# Designing a minibinder against an RNase III domain

The surface this binder covers is mostly helical, and it mixes hydrophobic side chains with charged ones. It belongs to an RNase III domain-containing protein from Bacillota. The binder has 64 residues arranged in three helices.

Target sequence: MDNEKIRLKMTELQEKIGYQFSDINWLSAAMKSEKIEVRNVGKNHKEYTNEGLATVGDAVLKAVISDFLYKGGVTRKGEITTRKSELENNKSFRKIMTDKKLIEYAYNNEYFQSDNPPKHKQVVNKKHDPYIEAIVGAVYYDAGFDKTKKWIIEWLLPLLEKYRLNN

Starting binder: MKKVTEDQKDQLRYLLWKMYRKLLKKHPEDEDAISRLYLRLMREINGVEDEEGYEELKRLLKSV

The two are predicted to dock like this:
């Protein structure tokens, strides 16, 4: 995979998500989806290289939504939990990725998803969609909590509400 | 002239989000226009510098 092609693709992607990275390698890490087999005692299992970043992004997104609701006057535990859960769902994340054409920027060691790879070499897996949360993690490591909160409120939150209602 | 705090801007952002949700639920056919309004008003909130601007935005956002 050509590093200059990756850098150019990520430069395009950051414009689509409305965030200018100080270190574009964070976005590259979010969009790189290489399948790794990890040996456990007597078993193999699969992980994707961007799953760690997605785990961080999940935590950040939850904190941002909770903070936003609390400062807005939604202070009861049950109400915060319910409203957060309604916004965070994999169906909405997938719709953002497809409708905004962000899935085309997913890549592995051989292909971008936009290269239309052979069936057995597909970059994306419909059952595993880490990309929105991985991008949140990338913005977080690049910009810190406060700037990530602003970006989420401005770009991600309205999309989450839009696709929640359309479900 | 007092400066607007980030907590005050967060309060405006929450009001804007409530307005966005109400409009989107009532007028789903106008989603594109509502989304552009959201971003425009978010830019106004980000740029507010004094109490007069804060109160003007607060009144606007509550009127919906």
């Amino acid at each position: 995979m050509d590093n200059e092609k990756i850098r150019l693709k990520m430069t395009e992607l950051q414009e689509k998500i409305g965030y200018q990275f100080s270190d574009i390698n964070w976005l590259s890490a979010a969009m790189k989806s290489e399948k790794i087999e990890v040996r456990n005692v007597g078993k193999n299992h699969k992980e994707y290289t961007n799953e760690g970043l997605a785990t961080v992004g999940d935590a950040v997104l939850k904190a941002v939504i909770s903070d936003f609701l609390y400062k807005g006057g939604v202070t009861r535990k049950g109400e915060i939990t319910t409203r957060k859960s309604e916004l965070e769902n994999n169906k909405s994340f997938r719709k953002i990725m497809t409708d905004k054409k962000l899935i085309e920027y997913a890549y592995n060691n051989e292909y971008f998803q936009s290269d239309n790879p052979p069936k057995h070499k597909q970059v994306v897996n419909k059952k595993h969609d880490p990309y929105i949360e991985a991008i949140v993690g990338a913005v977080y490591y690049d910009a810190g909590f406060d700037k990530t909160k602003k970006w989420i409120i401005e770009w991600l939150l309205p999309l989450l509400e839009k696709y929640r209602l359309n479900n | 002239m007092k400066k607007v705090t980030e907590d005050q801007k967060d309060q405006l952002r929450y009001l804007l989000w409530k307005m966005y949700r109400k409009l989107l639920k009532k007028h789903p056919e106008d989603e594109d226009a509502i989304s552009r309004l959201y971003l425009r008003l978010m830019r106004e909130i980000n740029g507010v510098e004094d109490e007069e601007g804060y109160e003007e935005l607060k009144r606007l956002l509550k009127s919906v």

All structures and outcomes here are a model's predictions, plausible but unconfirmed by experiment. Each variant is made from the template, the best design so far, and compared with it.

## R13Y

Arg13, on the binder's first helix, sits near the like-charged target Lys150. What does tyrosine do there?

The modelled interface holds steady, and the template stays. Tyr13 only grazes target Phe68, Lys150 and Ile153, probably too lightly to matter.

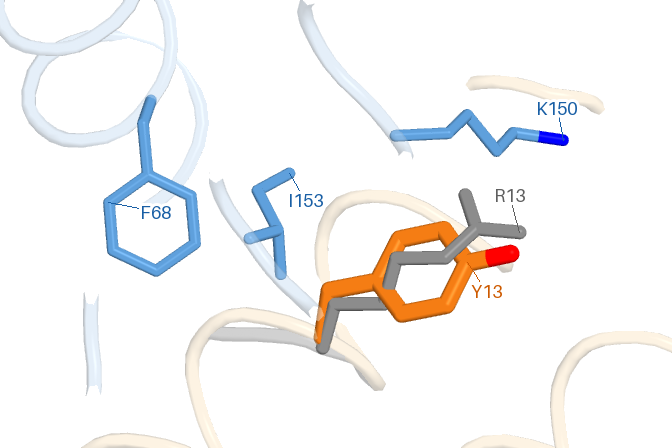
R13Y beside target Phe68, Lys150 and Ile153, with the old side chain gray, the new one orange and target residues blue. Dashes in these pictures mark polar contacts in a single prediction; a bond that most other predictions lack is treated as absent in the text.

## R21Q

Binder Arg21, also on the first helix, forms a salt bridge with target Glu161 but lies near target Arg83 and Arg164. How does glutamine compare?

Little changes, so arginine remains. Gln21 packs against Glu161 and hydrogen-bonds to it. Relief from charge repulsion may offset the lost salt bridge.

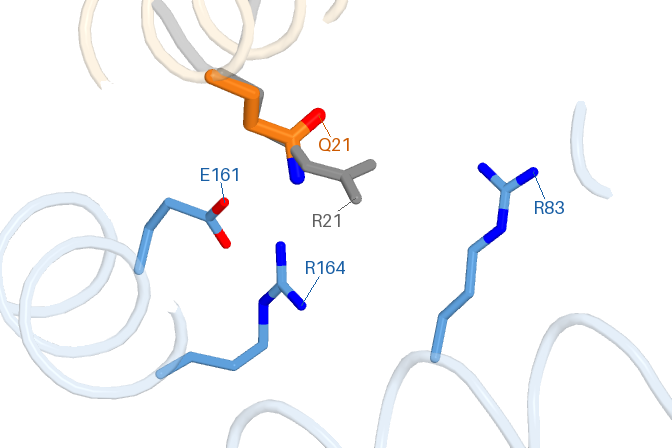
R21Q with target Arg83, Glu161 and Arg164.

## R21L/L24A

Binder Leu24 lies one turn beyond Arg21, against target Glu161, Lys162 and Leu165. What happens with leucine at 21 and alanine at 24?

The modelled interface deteriorates sharply, and the model cannot place the binder reliably. Leucine cannot hydrogen-bond to Glu161 and alanine offers less packing surface; either could be responsible.

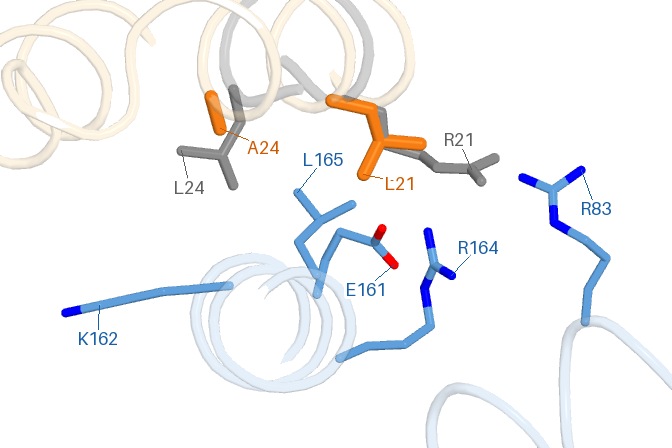
R21L/L24A with target Arg83, Glu161, Lys162, Arg164 and Leu165.

## W17Y

Midway along the first helix, binder Trp17 rests on target Phe68, Leu87 and Leu157. What follows from a tyrosine replacement?

The modelled interface improves, making this variant the template. Tyr17 gives up Leu87 but keeps Phe68 and Leu157, and it packs against and hydrogen-bonds to target Glu161. A ring tipped with a hydroxyl seems to suit this boundary between hydrophobic and charged surface.

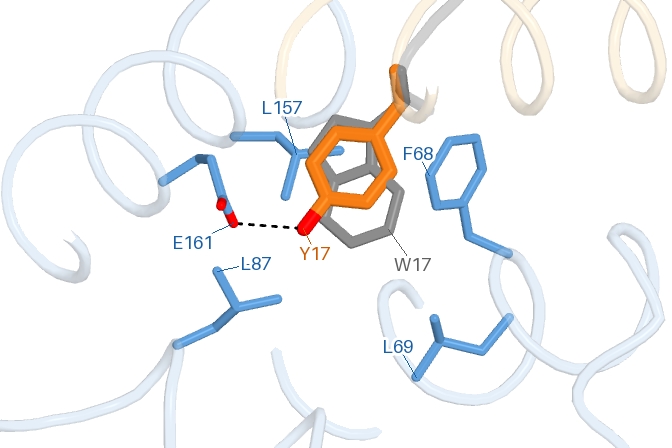
W17Y with target Phe68, Leu69, Leu87, Leu157 and Glu161.

## R21H/L24V

Binder Arg21 still pairs with target Glu161, while Leu24 touches target Lys162 and Leu165. How do histidine and valine fare?

A steep deterioration of the modelled interface leaves the template in place. His21 hydrogen-bonds to Glu161 and touches Leu165, but the salt bridge is gone, and Val24 loses Lys162. Shorter reach may be the cause, though the replacements cannot be judged separately.

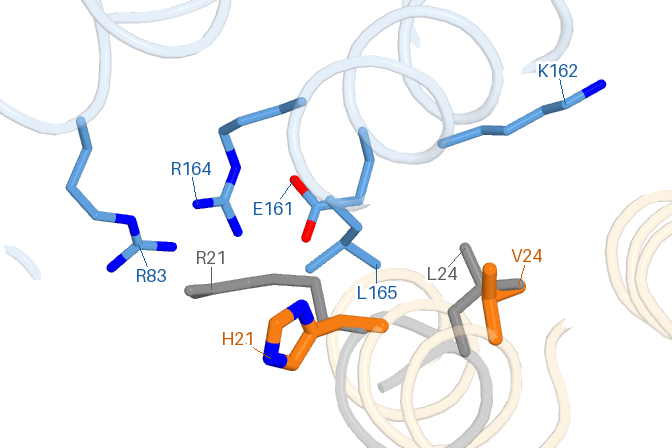
R21H/L24V with target Arg83, Glu161, Lys162, Arg164 and Leu165.

## K25E

Binder Lys25 just brushes target Leu165. What does reversing its charge do?

The modelled interface is essentially unchanged, and lysine stays. Glu25 packs on Leu165 and forms a salt bridge with target Arg164, but it also approaches target Glu161. Attraction and repulsion may cancel.

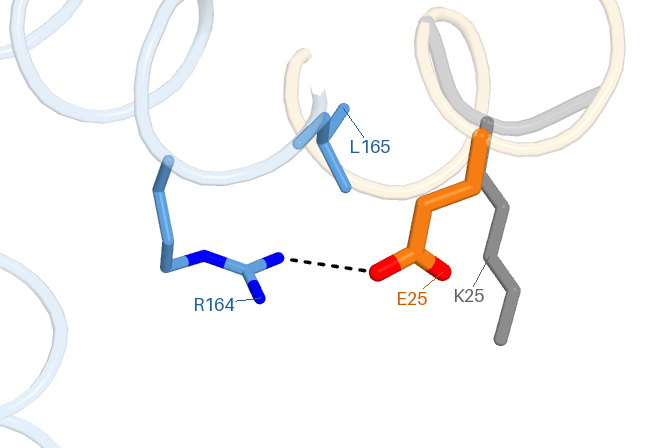
K25E with target Arg164 and Leu165.

## Y14R

On the first helix, binder Tyr14 lies against target Phe68 and Gly72. What happens with arginine?

The modelled interface deteriorates greatly, so tyrosine is kept. Arg14 touches target Phe68 and Lys71 and hydrogen-bonds to the Lys71 backbone. However, the binder shifts, and its Leu24 and Tyr38 lose packing contacts. The flat ring probably helps seat the whole binder.

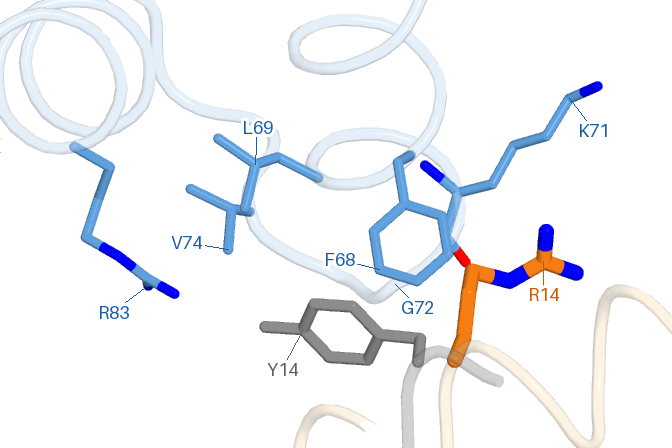
Y14R with target Phe68, Leu69, Lys71, Gly72, Val74 and Arg83.

## D10W

Early in the first helix, binder Asp10 forms a salt bridge with target Lys149. How does tryptophan compare?

This replacement improves the modelled interface and joins the template. Trp10 packs against target Phe68, Lys149, Lys150 and Ile153. Lysines have long hydrocarbon stems, and covering these and their hydrophobic neighbours likely outweighs the salt bridge.

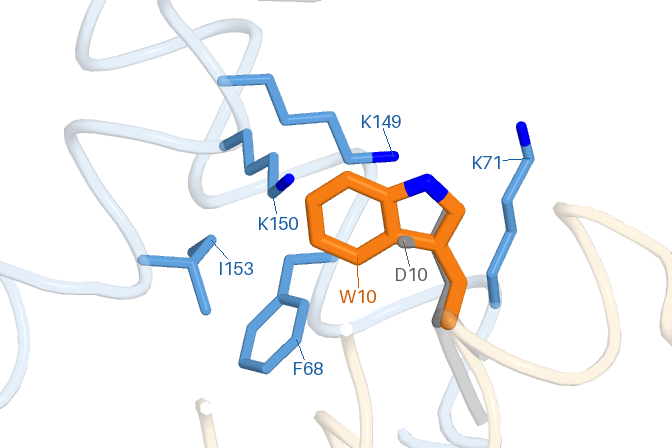
D10W with target Phe68, Lys71, Lys149, Lys150 and Ile153.

## R21N

What if asparagine alone replaces binder Arg21, the salt-bridge partner of target Glu161?

The modelled interface deteriorates severely, and arginine stays. Asn21 touches Glu161 without a salt bridge or hydrogen bond. Glutamine, one carbon longer, was tolerated in an earlier template, so reach appears to matter more than charge.

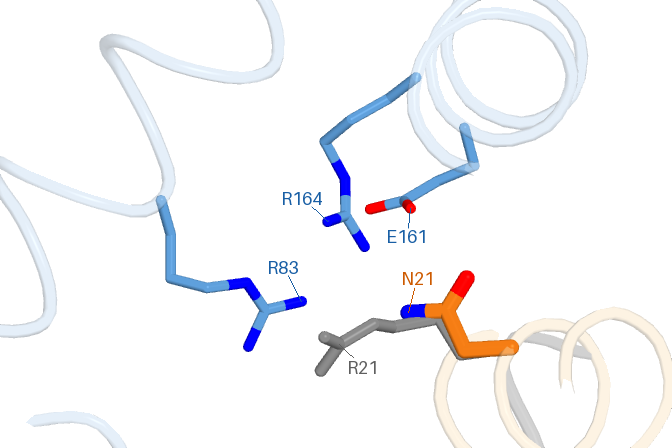
R21N with target Arg83, Glu161 and Arg164.

## R21H/Y38L

On the second helix, binder Tyr38 hydrogen-bonds to the backbone of target Ile153 and packs on Glu154 and Pro158. What happens when it becomes leucine and Arg21, beside target Glu161, becomes histidine?

The deterioration is large, with no dependable modelled arrangement of the complex. Leucine lacks tyrosine's hydroxyl and histidine lacks arginine's reach, but their shares of the loss are unknown.

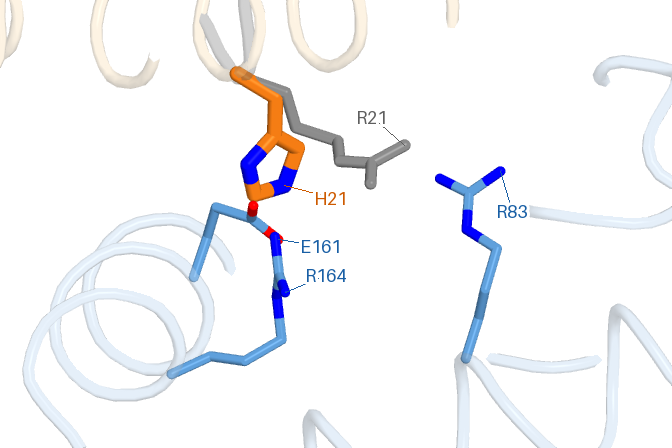
R21H from this variant, overlaid on the template's pose, with target Arg83, Glu161 and Arg164.

## W10Y

Binder Trp10 covers target Phe68, Lys149, Lys150 and Ile153. How does tyrosine do there?

The modelled interface deteriorates, so tryptophan remains. Tyr10 hydrogen-bonds to target Asp67 and the Phe68 backbone, and its packing trades Lys150 for Lys71. The broader tryptophan ring seems worth more than these polar contacts.

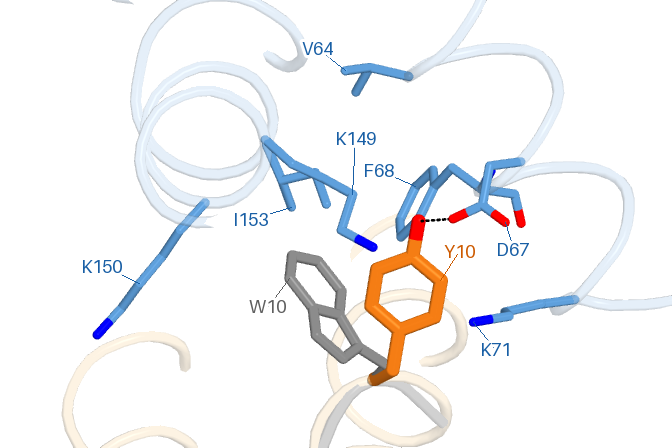
W10Y with target Val64, Asp67, Phe68, Lys71, Lys149, Lys150 and Ile153.

## A33K

Binder Ala33, on the second helix, has no lasting contact with the target. What does lysine change?

The modelled interface barely responds, and alanine stays. Lys33 finds no steady partner either, which probably explains the result.

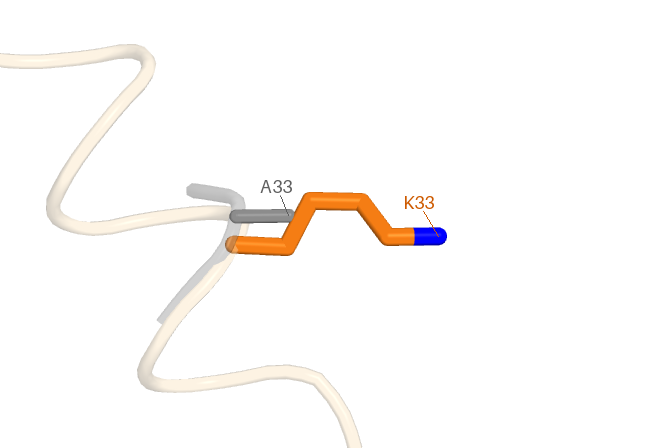
A33K, with no target residue near enough to be drawn.

## W10Y/K18E

Binder Trp10 packs around target Phe68 and Ile153, while Lys18, on the first helix, has no regular partner. What do tyrosine at 10 and glutamate at 18 do together?

The modelled interface comes out about level, and the template stands. Tyr10 again bonds to target Asp67 and loses Lys150, while Glu18 forms a salt bridge with target Arg83. Since W10Y alone is a setback, Glu18 appears to compensate.

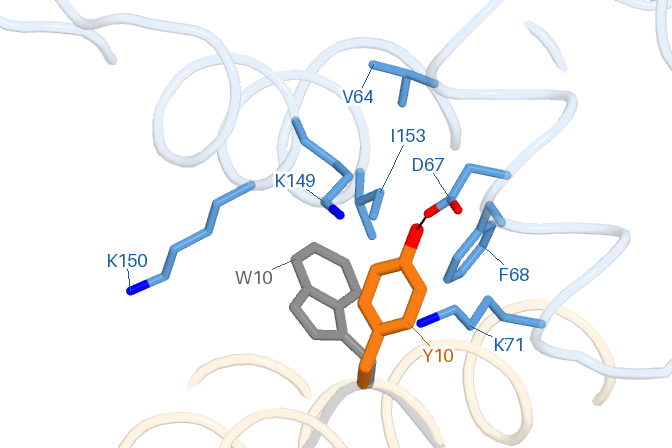
W10Y in the W10Y/K18E variant, with target Val64, Asp67, Phe68, Lys71, Lys149, Lys150 and Ile153.

## R13F

Binder Arg13 remains near target Lys150. What comes of phenylalanine here?

It makes the modelled interface deteriorate and is not retained. Phe13 scarcely reaches target Phe68, and binder Asn46 loses its hydrogen bond to target Glu154. That bond also disappeared with the neutral R13Y, so the contacts do not explain the difference.

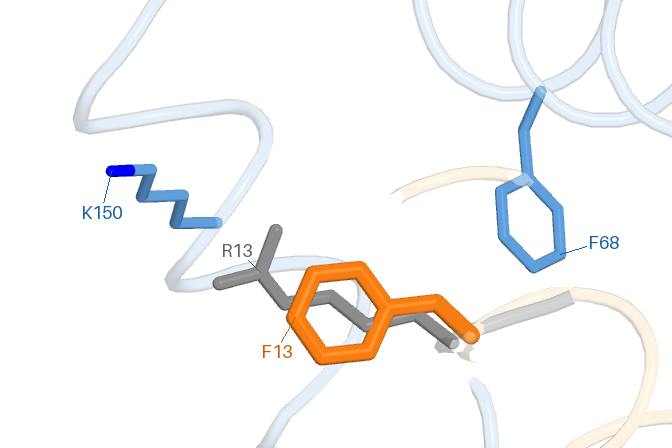
R13F with target Phe68 and Lys150.

## W10Y/L60K

Binder Leu60, on the third helix, makes no steady target contact, unlike Trp10 on the Phe68 patch. How do tyrosine at 10 and lysine at 60 fare?

The modelled interface deteriorates, and neither is kept. Tyr10 bonds to target Asp67 but misses Lys150, and Lys60 gains no partner. The outcome resembles W10Y alone, suggesting that Lys60 contributes little.

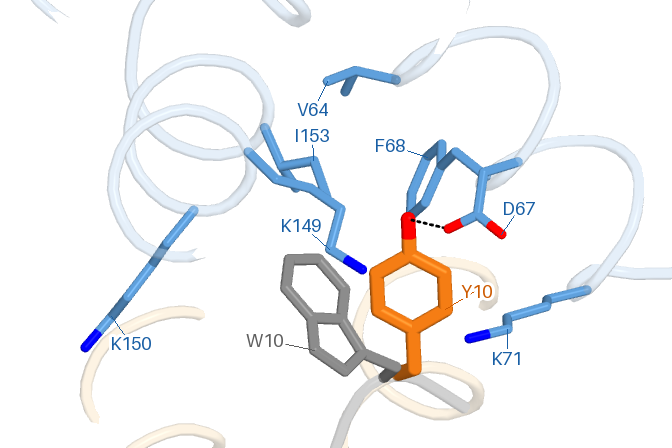
W10Y in the W10Y/L60K variant, with target Val64, Asp67, Phe68, Lys71, Lys149, Lys150 and Ile153.

## K18E/S35L

Neither binder Lys18 nor Ser35, on the second helix, touches the target consistently. What do glutamate and leucine do in their places?

Together they improve the modelled interface and enter the template. Glu18 pairs with target Arg83, and Leu35 packs on target Pro158. Binder Glu31 also trades its salt bridge with target Lys162 for a hydrogen bond to Asn166. Both replacements plausibly help, though neither is tested alone.

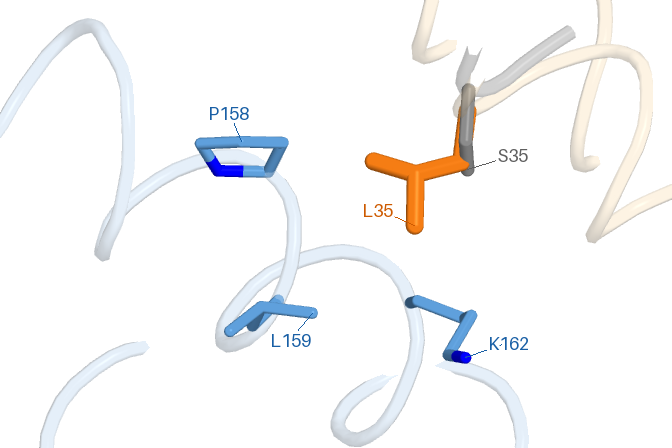
S35L in the K18E/S35L variant, with target Pro158, Leu159 and Lys162.

## The resulting design

The best design carries D10W/W17Y/K18E/S35L. Its modelled interface is confidently predicted and greatly improved over the start.

Final binder: MKKVTEDQKWQLRYLLYEMYRKLLKKHPEDEDAILRLYLRLMREINGVEDEEGYEELKRLLKSV

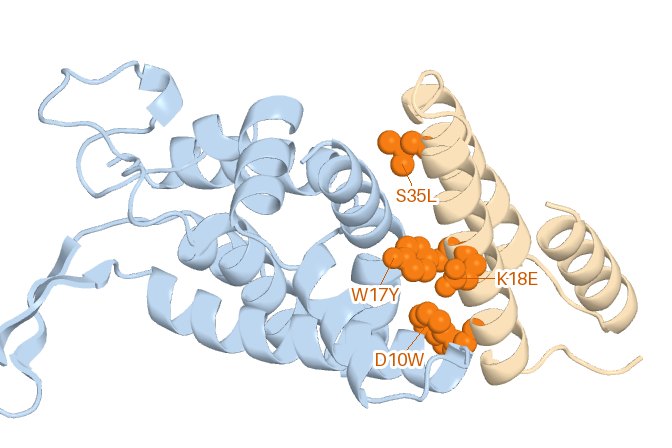
The final complex, with the target pale blue, the binder pale orange and the side chains that differ from the start as orange spheres.

## What this target wants

The predictions favor aromatic rings along the binder's first helix, gathered around target Phe68: a broad tryptophan at 10, tyrosine at 14, and a tyrosine at 17 that also bonds to target Glu161. Position 21 needs a long polar side chain, arginine or glutamine, to reach Glu161. Glutamate at 18 appears to suit target Arg83.

Binder Tyr20, Leu35 and Tyr38 cover target Pro158, and Leu24 lies against Lys162 and Leu165. These look worth keeping, although none is tested in isolation.

The predictions discourage arginine at 14, asparagine at 21, tyrosine in place of Trp10, and shortening 21 together with 24 or 38. Aromatic replacements at 13 bring no gain, and neither does added charge away from the target.